Scientist: The target is the endoribonuclease YbeY: MLEIYNADKESEKLIKKVYKAALKYFSQKDIFEVEIEIVDKDEIQSINKEARGVDAVTDVLSFPNLEIRKNLPVKKSDFPLDVDPDSGKLLLGETVMCMDKILEQSEEFGTTPEREAGYLFLHSLLHLFGYDHMEDDEKAEMREKEEEILKTIGLSR

The starting design is a 76-residue minibinder: MKEEIIEVILEYFRPKVERSNAERKRRGEPPLDPDYVLAEVLAEIRASLANGGTDVQKIVKDVYKKFREFRPVYER

Backbone model:
Amino acid sequence: MLEIYNADKESEKLIKKVYKAALKYFSQKDIFEVEIEIVDKDEIQSINKEARGVDAVTDVLSFPNLEIRKNLPVKKSDFPLDVDPDSGKLLLGETVMCMDKILEQSEEFGTTPEREAGYLFLHSLLHLFGYDHMEDDEKAEMREKEEEILKTIGLSR
Amino acid sequence: MKEEIIEVILEYFRPKVERSNAERKRRGEPPLDPDYVLAEVLAEIRASLANGGTDVQKIVKDVYKKFREFRPVYER
Repeated sequence: MLEIYNADKESEKLIKKVYKAALKYFSQKDIFEVEIEIVDKDEIQSINKEARGVDAVTDVLSFPNLEIRKNLPVKKSDFPLDVDPDSGKLLLGETVMCMDKILEQSEEFGTTPEREAGYLFLHSLLHLFGYDHMEDDEKAEMREKEEEILKTIGLSR
Repeated sequence: MKEEIIEVILEYFRPKVERSNAERKRRGEPPLDPDYVLAEVLAEIRASLANGGTDVQKIVKDVYKKFREFRPVYER
């Protein structure tokens, strides 16, 4: 279950498509509740300062909730205190995206806004699934999964 | 017991603050003060209990929604 805020129709469709592709890739049942907020530059700068102490505009911020120690798939019974009693879904986390910043980056990289936004949301989603990229081997693994998933929906980097 | 509910929820949040501080350290960012953070969490738990709330999952959700900045965060 995706709770998407302030997204236009095309962004909402893109986010849903990427989410479904990622779940399929990991053979993961859709047992999650995920909050996705689209915000402007001033808002994401404020959130970045509050959350990280960095007073700067950025493209995406990811707030994982689950302590996933092994790879997907996971079950609700693995995280009993993380089940939202209203929806019955696992609280996976939150993604905050700045579409204005993403548009600027797509122009800089010579890609489309759709591809850039799709990649950045997927990247965030992998963080919510417990992936990290502080080490070179972790970075390579994460990038490989991102490219494989994006290929299945025609958004290869 | 209300004390048991408080203890369960505080022990749920303690590792999240520790993980957030581990991530902050790796990025060279200032750590959260664990005593301050857990005191804020405790205040929210007590407010929920005072309003008759006893559902641990509901209290956890309310605290989770309120305190985004206490959780791990990734920029790209």

How does it sit?

Colleague: Helix 1 reaches the target's N65, E67, D82 and D132, and helix 3 lies against the target loop around P85. The binder's tail runs past target R52, with Y74 pairing backbone to backbone with target S62. All structures and outcomes here are model predictions, untested by experiment.

Scientist: What does K58F/V73W do to binding strength?

Colleague: Predicted binding falls sharply. Originally K58 rests on target P85, and V73 on target A51, R52 and F63. The variant has no reliable placement. Tryptophan may be too bulky there, but neither change can be singled out.

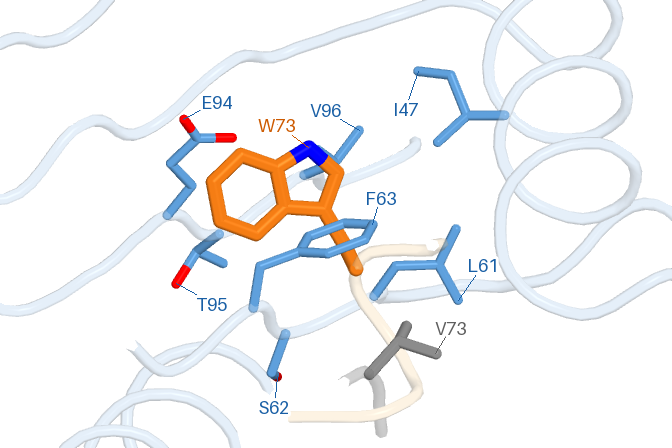
V73W laid onto the earlier pose, with the old side chain gray, the new one orange, and target residues including L61, S62 and F63 blue. Each close-up shows one of several predicted models, with close polar atoms joined by dashes; the discussion ignores those that don't recur across predictions.

Scientist: Is it true that R19W binds more poorly than the starting design?

Colleague: No, it is predicted to bind far more strongly and becomes the current lead. Arginine makes a salt bridge with target E67, whereas tryptophan lies across target P64, N65, L66 and E67. Covering that loop with a broad ring seems worth more than the charge pair.

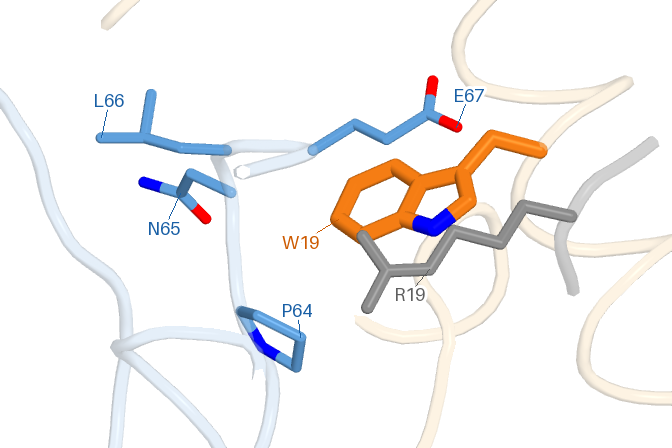
R19W beside target P64, N65, L66 and E67.

Scientist: Is binding diminished in the R76H variant?

Colleague: No, modelled binding is about the same, and R76 stays. Histidine trades salt bridges with target D59 and E116 for a hydrogen bond to D59, while the backbone still bonds to target H133. The positive charge appears dispensable.

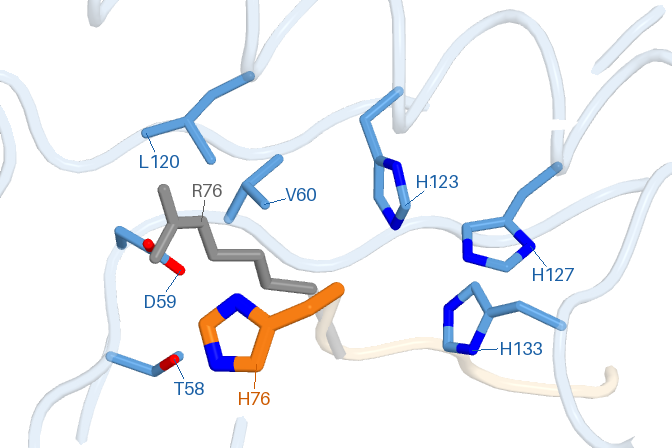
R76H near target D59, H123 and H133.

Scientist: Does E29L undermine the current lead?

Colleague: No, it keeps pace in the predictions, but isn't adopted. Leucine leans against target R52 in place of a salt bridge, perhaps compensating for it. The binder's R26 also loses its target contacts, at no evident net cost.

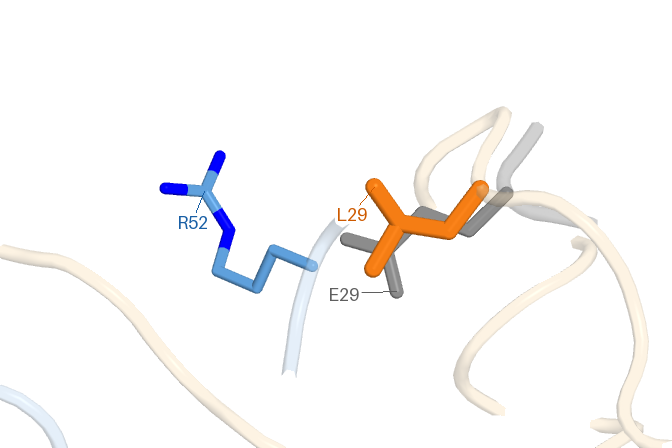
E29L beside target R52.

Scientist: Could K16R/P72A weaken the interaction?

Colleague: Yes, it is expected to, so it is dropped. Arginine keeps lysine's bonds to target D82 and the N65 backbone. Proline sits against target P64, which alanine only grazes. That lost fit may explain the decline, though the changes aren't separated.

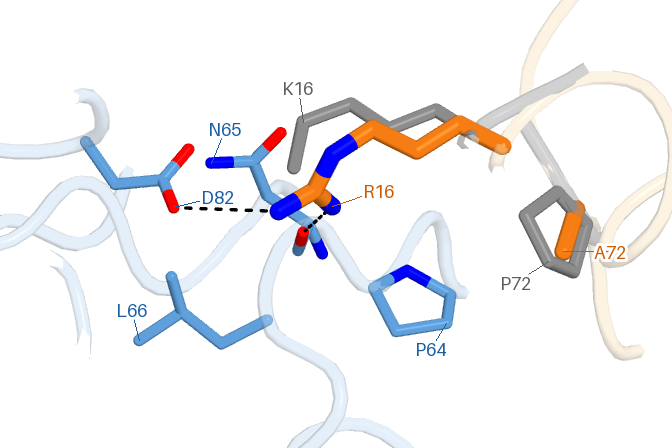
K16R/P72A with target P64, N65 and D82.

Scientist: Should I prioritize E75F when choosing binders to make?

Colleague: There's no particular reason to; computed binding is similar, and E75 stays. Phenylalanine gives up the salt bridge to target R52 and the hydrogen bond to target T58. Its ring lies against R52, which may offset those losses.

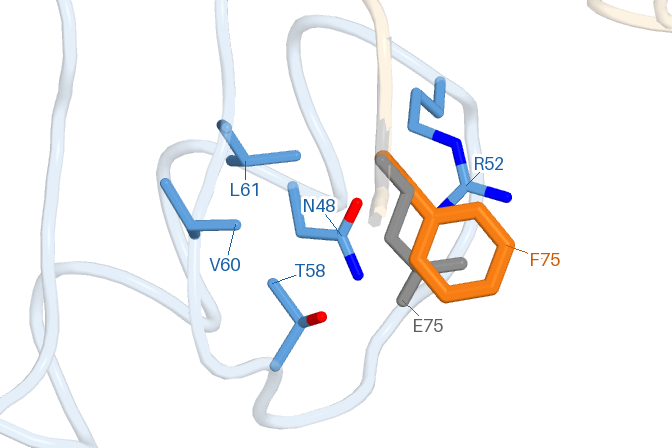
E75F near target R52 and T58.

Scientist: What is the impact of R27H/D55Q?

Colleague: Predicted binding increases, and both changes join the current lead. Histidine replaces a salt bridge to target D132 with a hydrogen bond and stays against target M134. Glutamine touches target P85 as aspartate does, but removes a negative charge near an acidic loop. Either could be responsible.

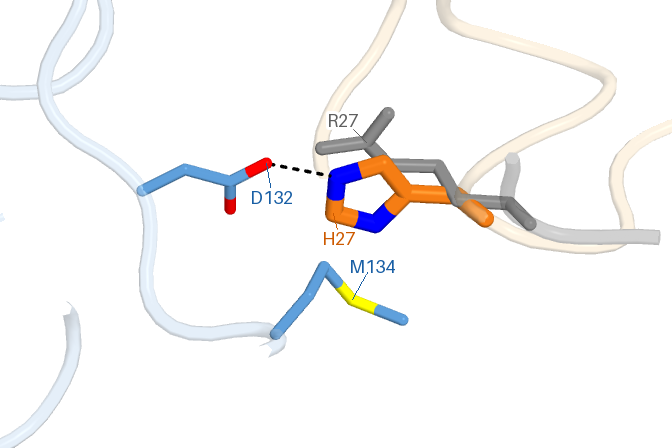
R27H beside target D132 and M134.

Scientist: Is it true that E75D binds more poorly than this lead?

Colleague: No, predicted binding is comparable, so the lead stands. The shorter acid keeps the contacts with target R52, T58 and L61, which probably explains the tie, although it sits near the like-charged target D59.

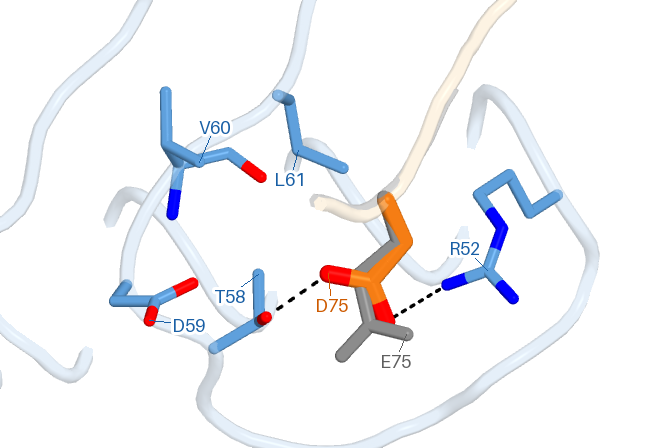
E75D among target R52, T58, D59 and L61.

Scientist: Is binding diminished with K16H?

Colleague: Yes, the model has it diminished, and K16 stays. Histidine still bonds to the backbone of target N65, but loses a second hydrogen bond there and the salt bridge to target D82. This spot seems to need a long, positive side chain.

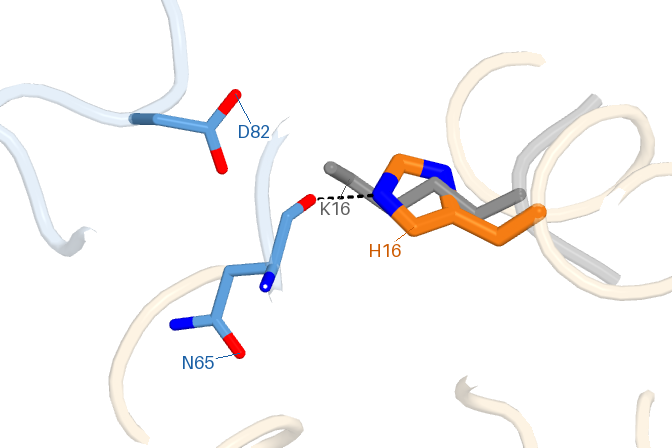
K16H with target N65 and D82.

Scientist: Does A22R/F70Y undermine what the current lead does well?

Colleague: No, it builds on it, with stronger predicted binding, and becomes the current lead. A22 has no steady contact, whereas arginine reaches target E67 for a salt bridge, despite target R69 nearby. F70 only brushes target N65, whereas tyrosine, with its added hydroxyl, hydrogen-bonds to it. Both bonds plausibly help, in unknown shares.

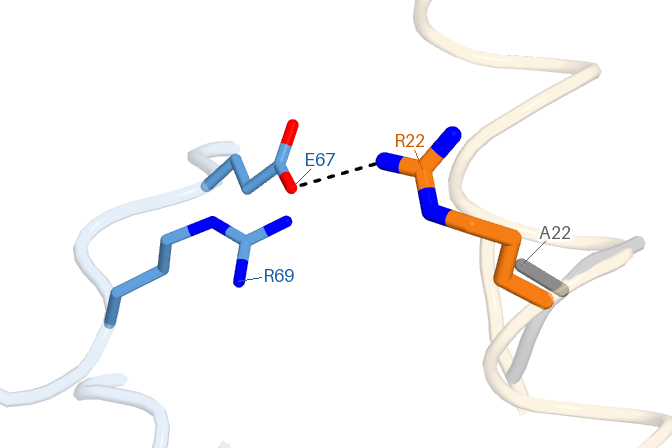
A22R near target E67 and R69.

Scientist: Could H27R weaken the interaction?

Colleague: Yes, the predicted loss is large, so H27 stays. Histidine bonds to target D132 and nestles against it and M134, while the restored arginine merely skims M134. The binder's E29 and P30 also lose hold of target R52. This suggests fit matters more than charge here, and that histidine contributes to the R27H/D55Q gain.

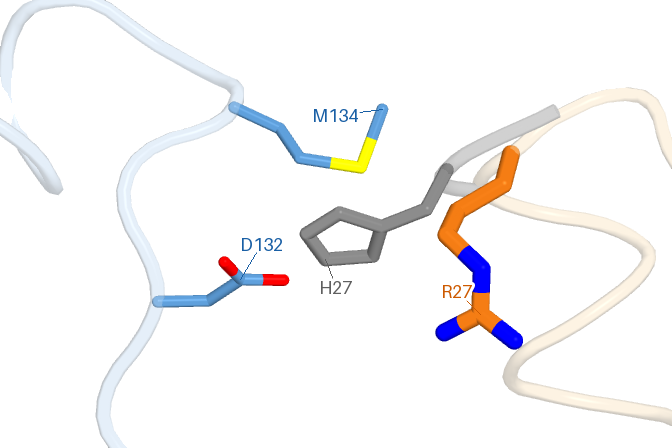
H27R beside target D132 and M134.

Scientist: Should I prioritize F13I/E75T?

Colleague: No, set it aside; computed binding falls steeply. Threonine still touches target R52 and gains a backbone bond to target H127, but loses the R52 salt bridge and the contacts with target T58 and L61. Neither residue at binder position 13 steadily touches the target, so any effect there is presumably indirect.

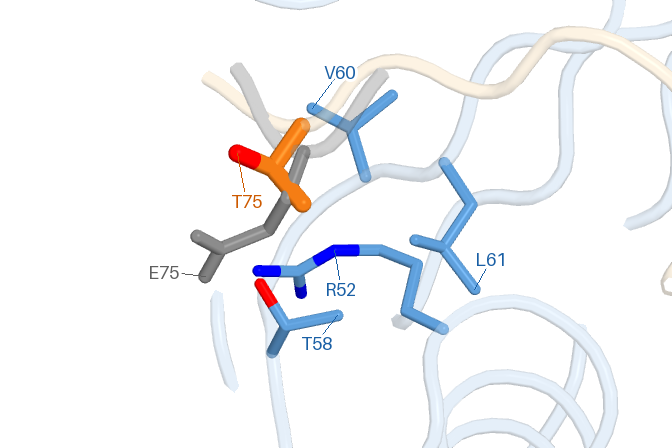
E75T near target R52, T58 and L61.

Scientist: How does Y64F/E75T affect binding strength?

Colleague: It is essentially unaffected in the model, and the lead stands. Phenylalanine keeps tyrosine's packing without its hydrogen bond to the backbone of target G93, and threonine again loses the salt bridge. Since E75T is tolerated here, F13I is the likelier cause of the previous fall, perhaps by disturbing the binder's own core.

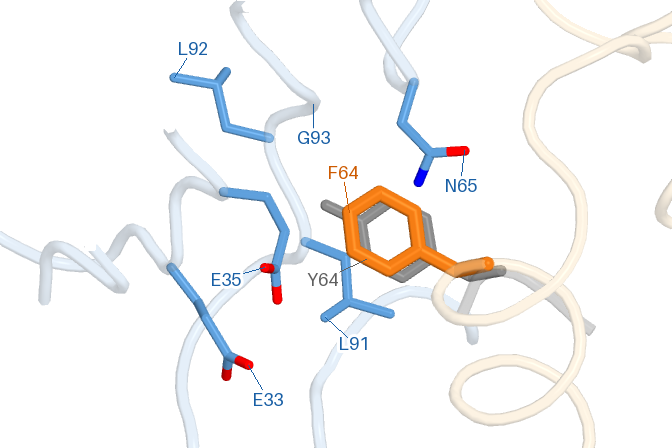
Y64F among target E35, N65, L91 and G93.

Scientist: Is it true that E29L/V60I binds more poorly?

Colleague: No, expected binding is comparable, and neither change is kept. Leucine again touches target R52 without a salt bridge. Valine and isoleucine at binder position 60 both scarcely reach target L81, so the extra carbon seems to add little.

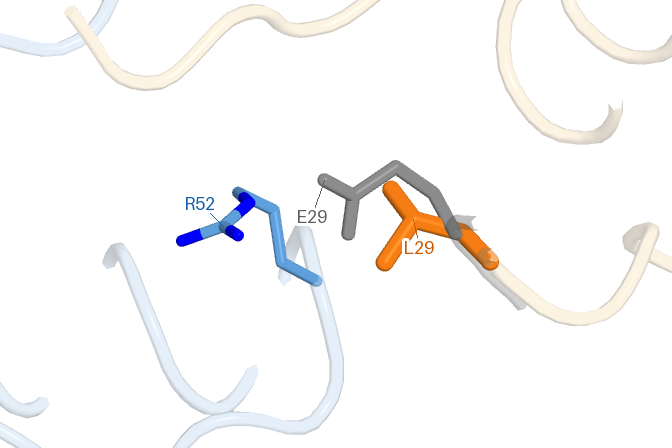
E29L next to target R52.

Scientist: Is binding diminished in the E29R/K61L variant?

Colleague: Yes, predicted binding drops, and the variant is discarded. Arginine leaves the like-charged target R52 and bonds to the backbone of target A51. Leucine touches target L91 but forfeits lysine's salt bridges to target D84 and D86. Both changes remove charge pairing, so either could contribute.

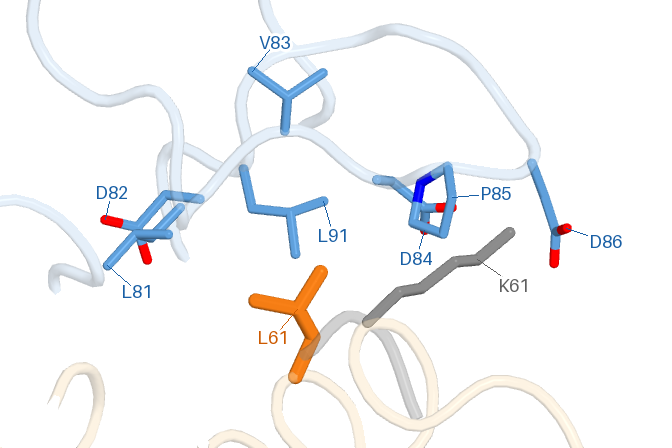
K61L near target D84, D86 and L91.

Scientist: Does Y64F alone undermine the current lead?

Colleague: No, it is predicted to keep pace, and Y64 stays. The ring still lies against target E35, N65, L91 and G93, so the lost hydrogen bond to G93 appears to matter little.

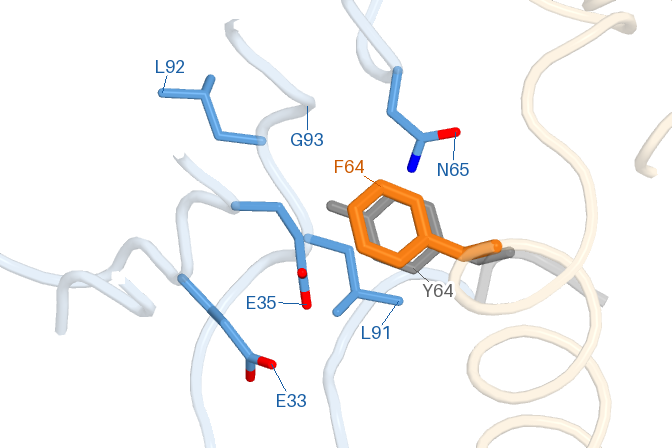
Y64F with target E35, N65, L91 and G93.

Scientist: Could Q55R/E69D weaken the interaction?

Colleague: Unlikely; modelled binding stays similar, and the lead is unchanged. Arginine makes less contact with target P85 than glutamine does. Aspartate withdraws from the like-charged target E50 but finds no steady partner. These effects may be small, or may cancel.

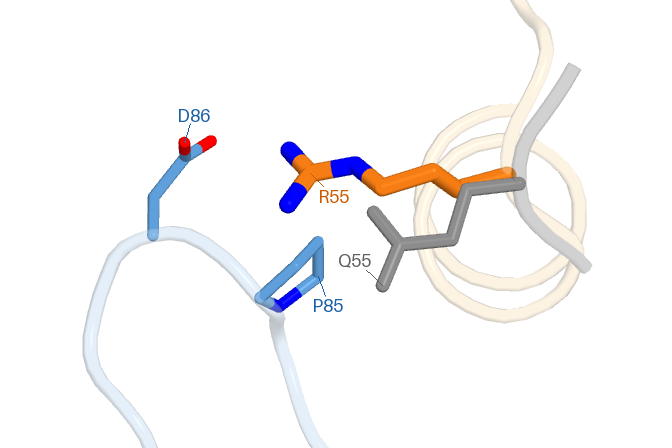
Q55R near target P85 and D86.

Scientist: Which design comes out best overall?

Colleague: The one carrying R19W/A22R/R27H/D55Q/F70Y, predicted to bind far better than the start: MKEEIIEVILEYFRPKVEWSNRERKRHGEPPLDPDYVLAEVLAEIRASLANGGTQVQKIVKDVYKKFREYRPVYER

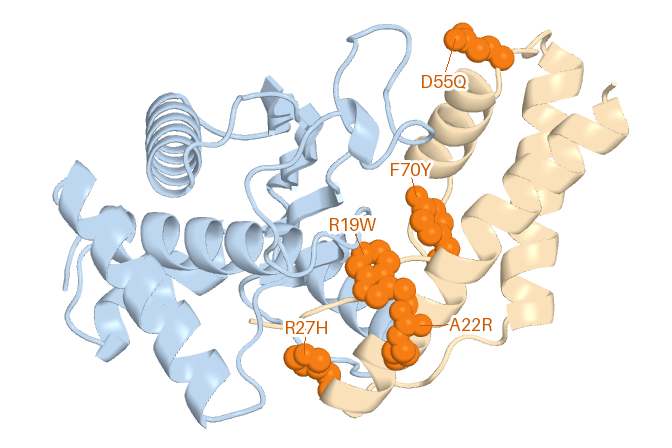
The final complex, with the target pale blue, the binder pale orange and side chains that differ from the start as orange spheres.

Scientist: What does this target want from a binder?

Colleague: The predictions most clearly favor three residues on helix 1: tryptophan at 19 across the target's P64 to E67 loop, histidine at 27 against target D132 and M134, and lysine at 16 reaching target D82. The binder's R22 and Y70 are favored as a pair, and Q55 only in company with H27. Either tyrosine or phenylalanine serves at binder position 64.

The tail pairs with the target's S62 strand through the backbone of Y74, while positions 75 and 76 tolerate different side chains. The predictions argue against histidine at 16 and arginine at 27. On the weaker evidence of paired changes, they also favor keeping the binder's F13, K58, K61, P72 and V73, and avoiding a positive charge at 29, opposite target R52.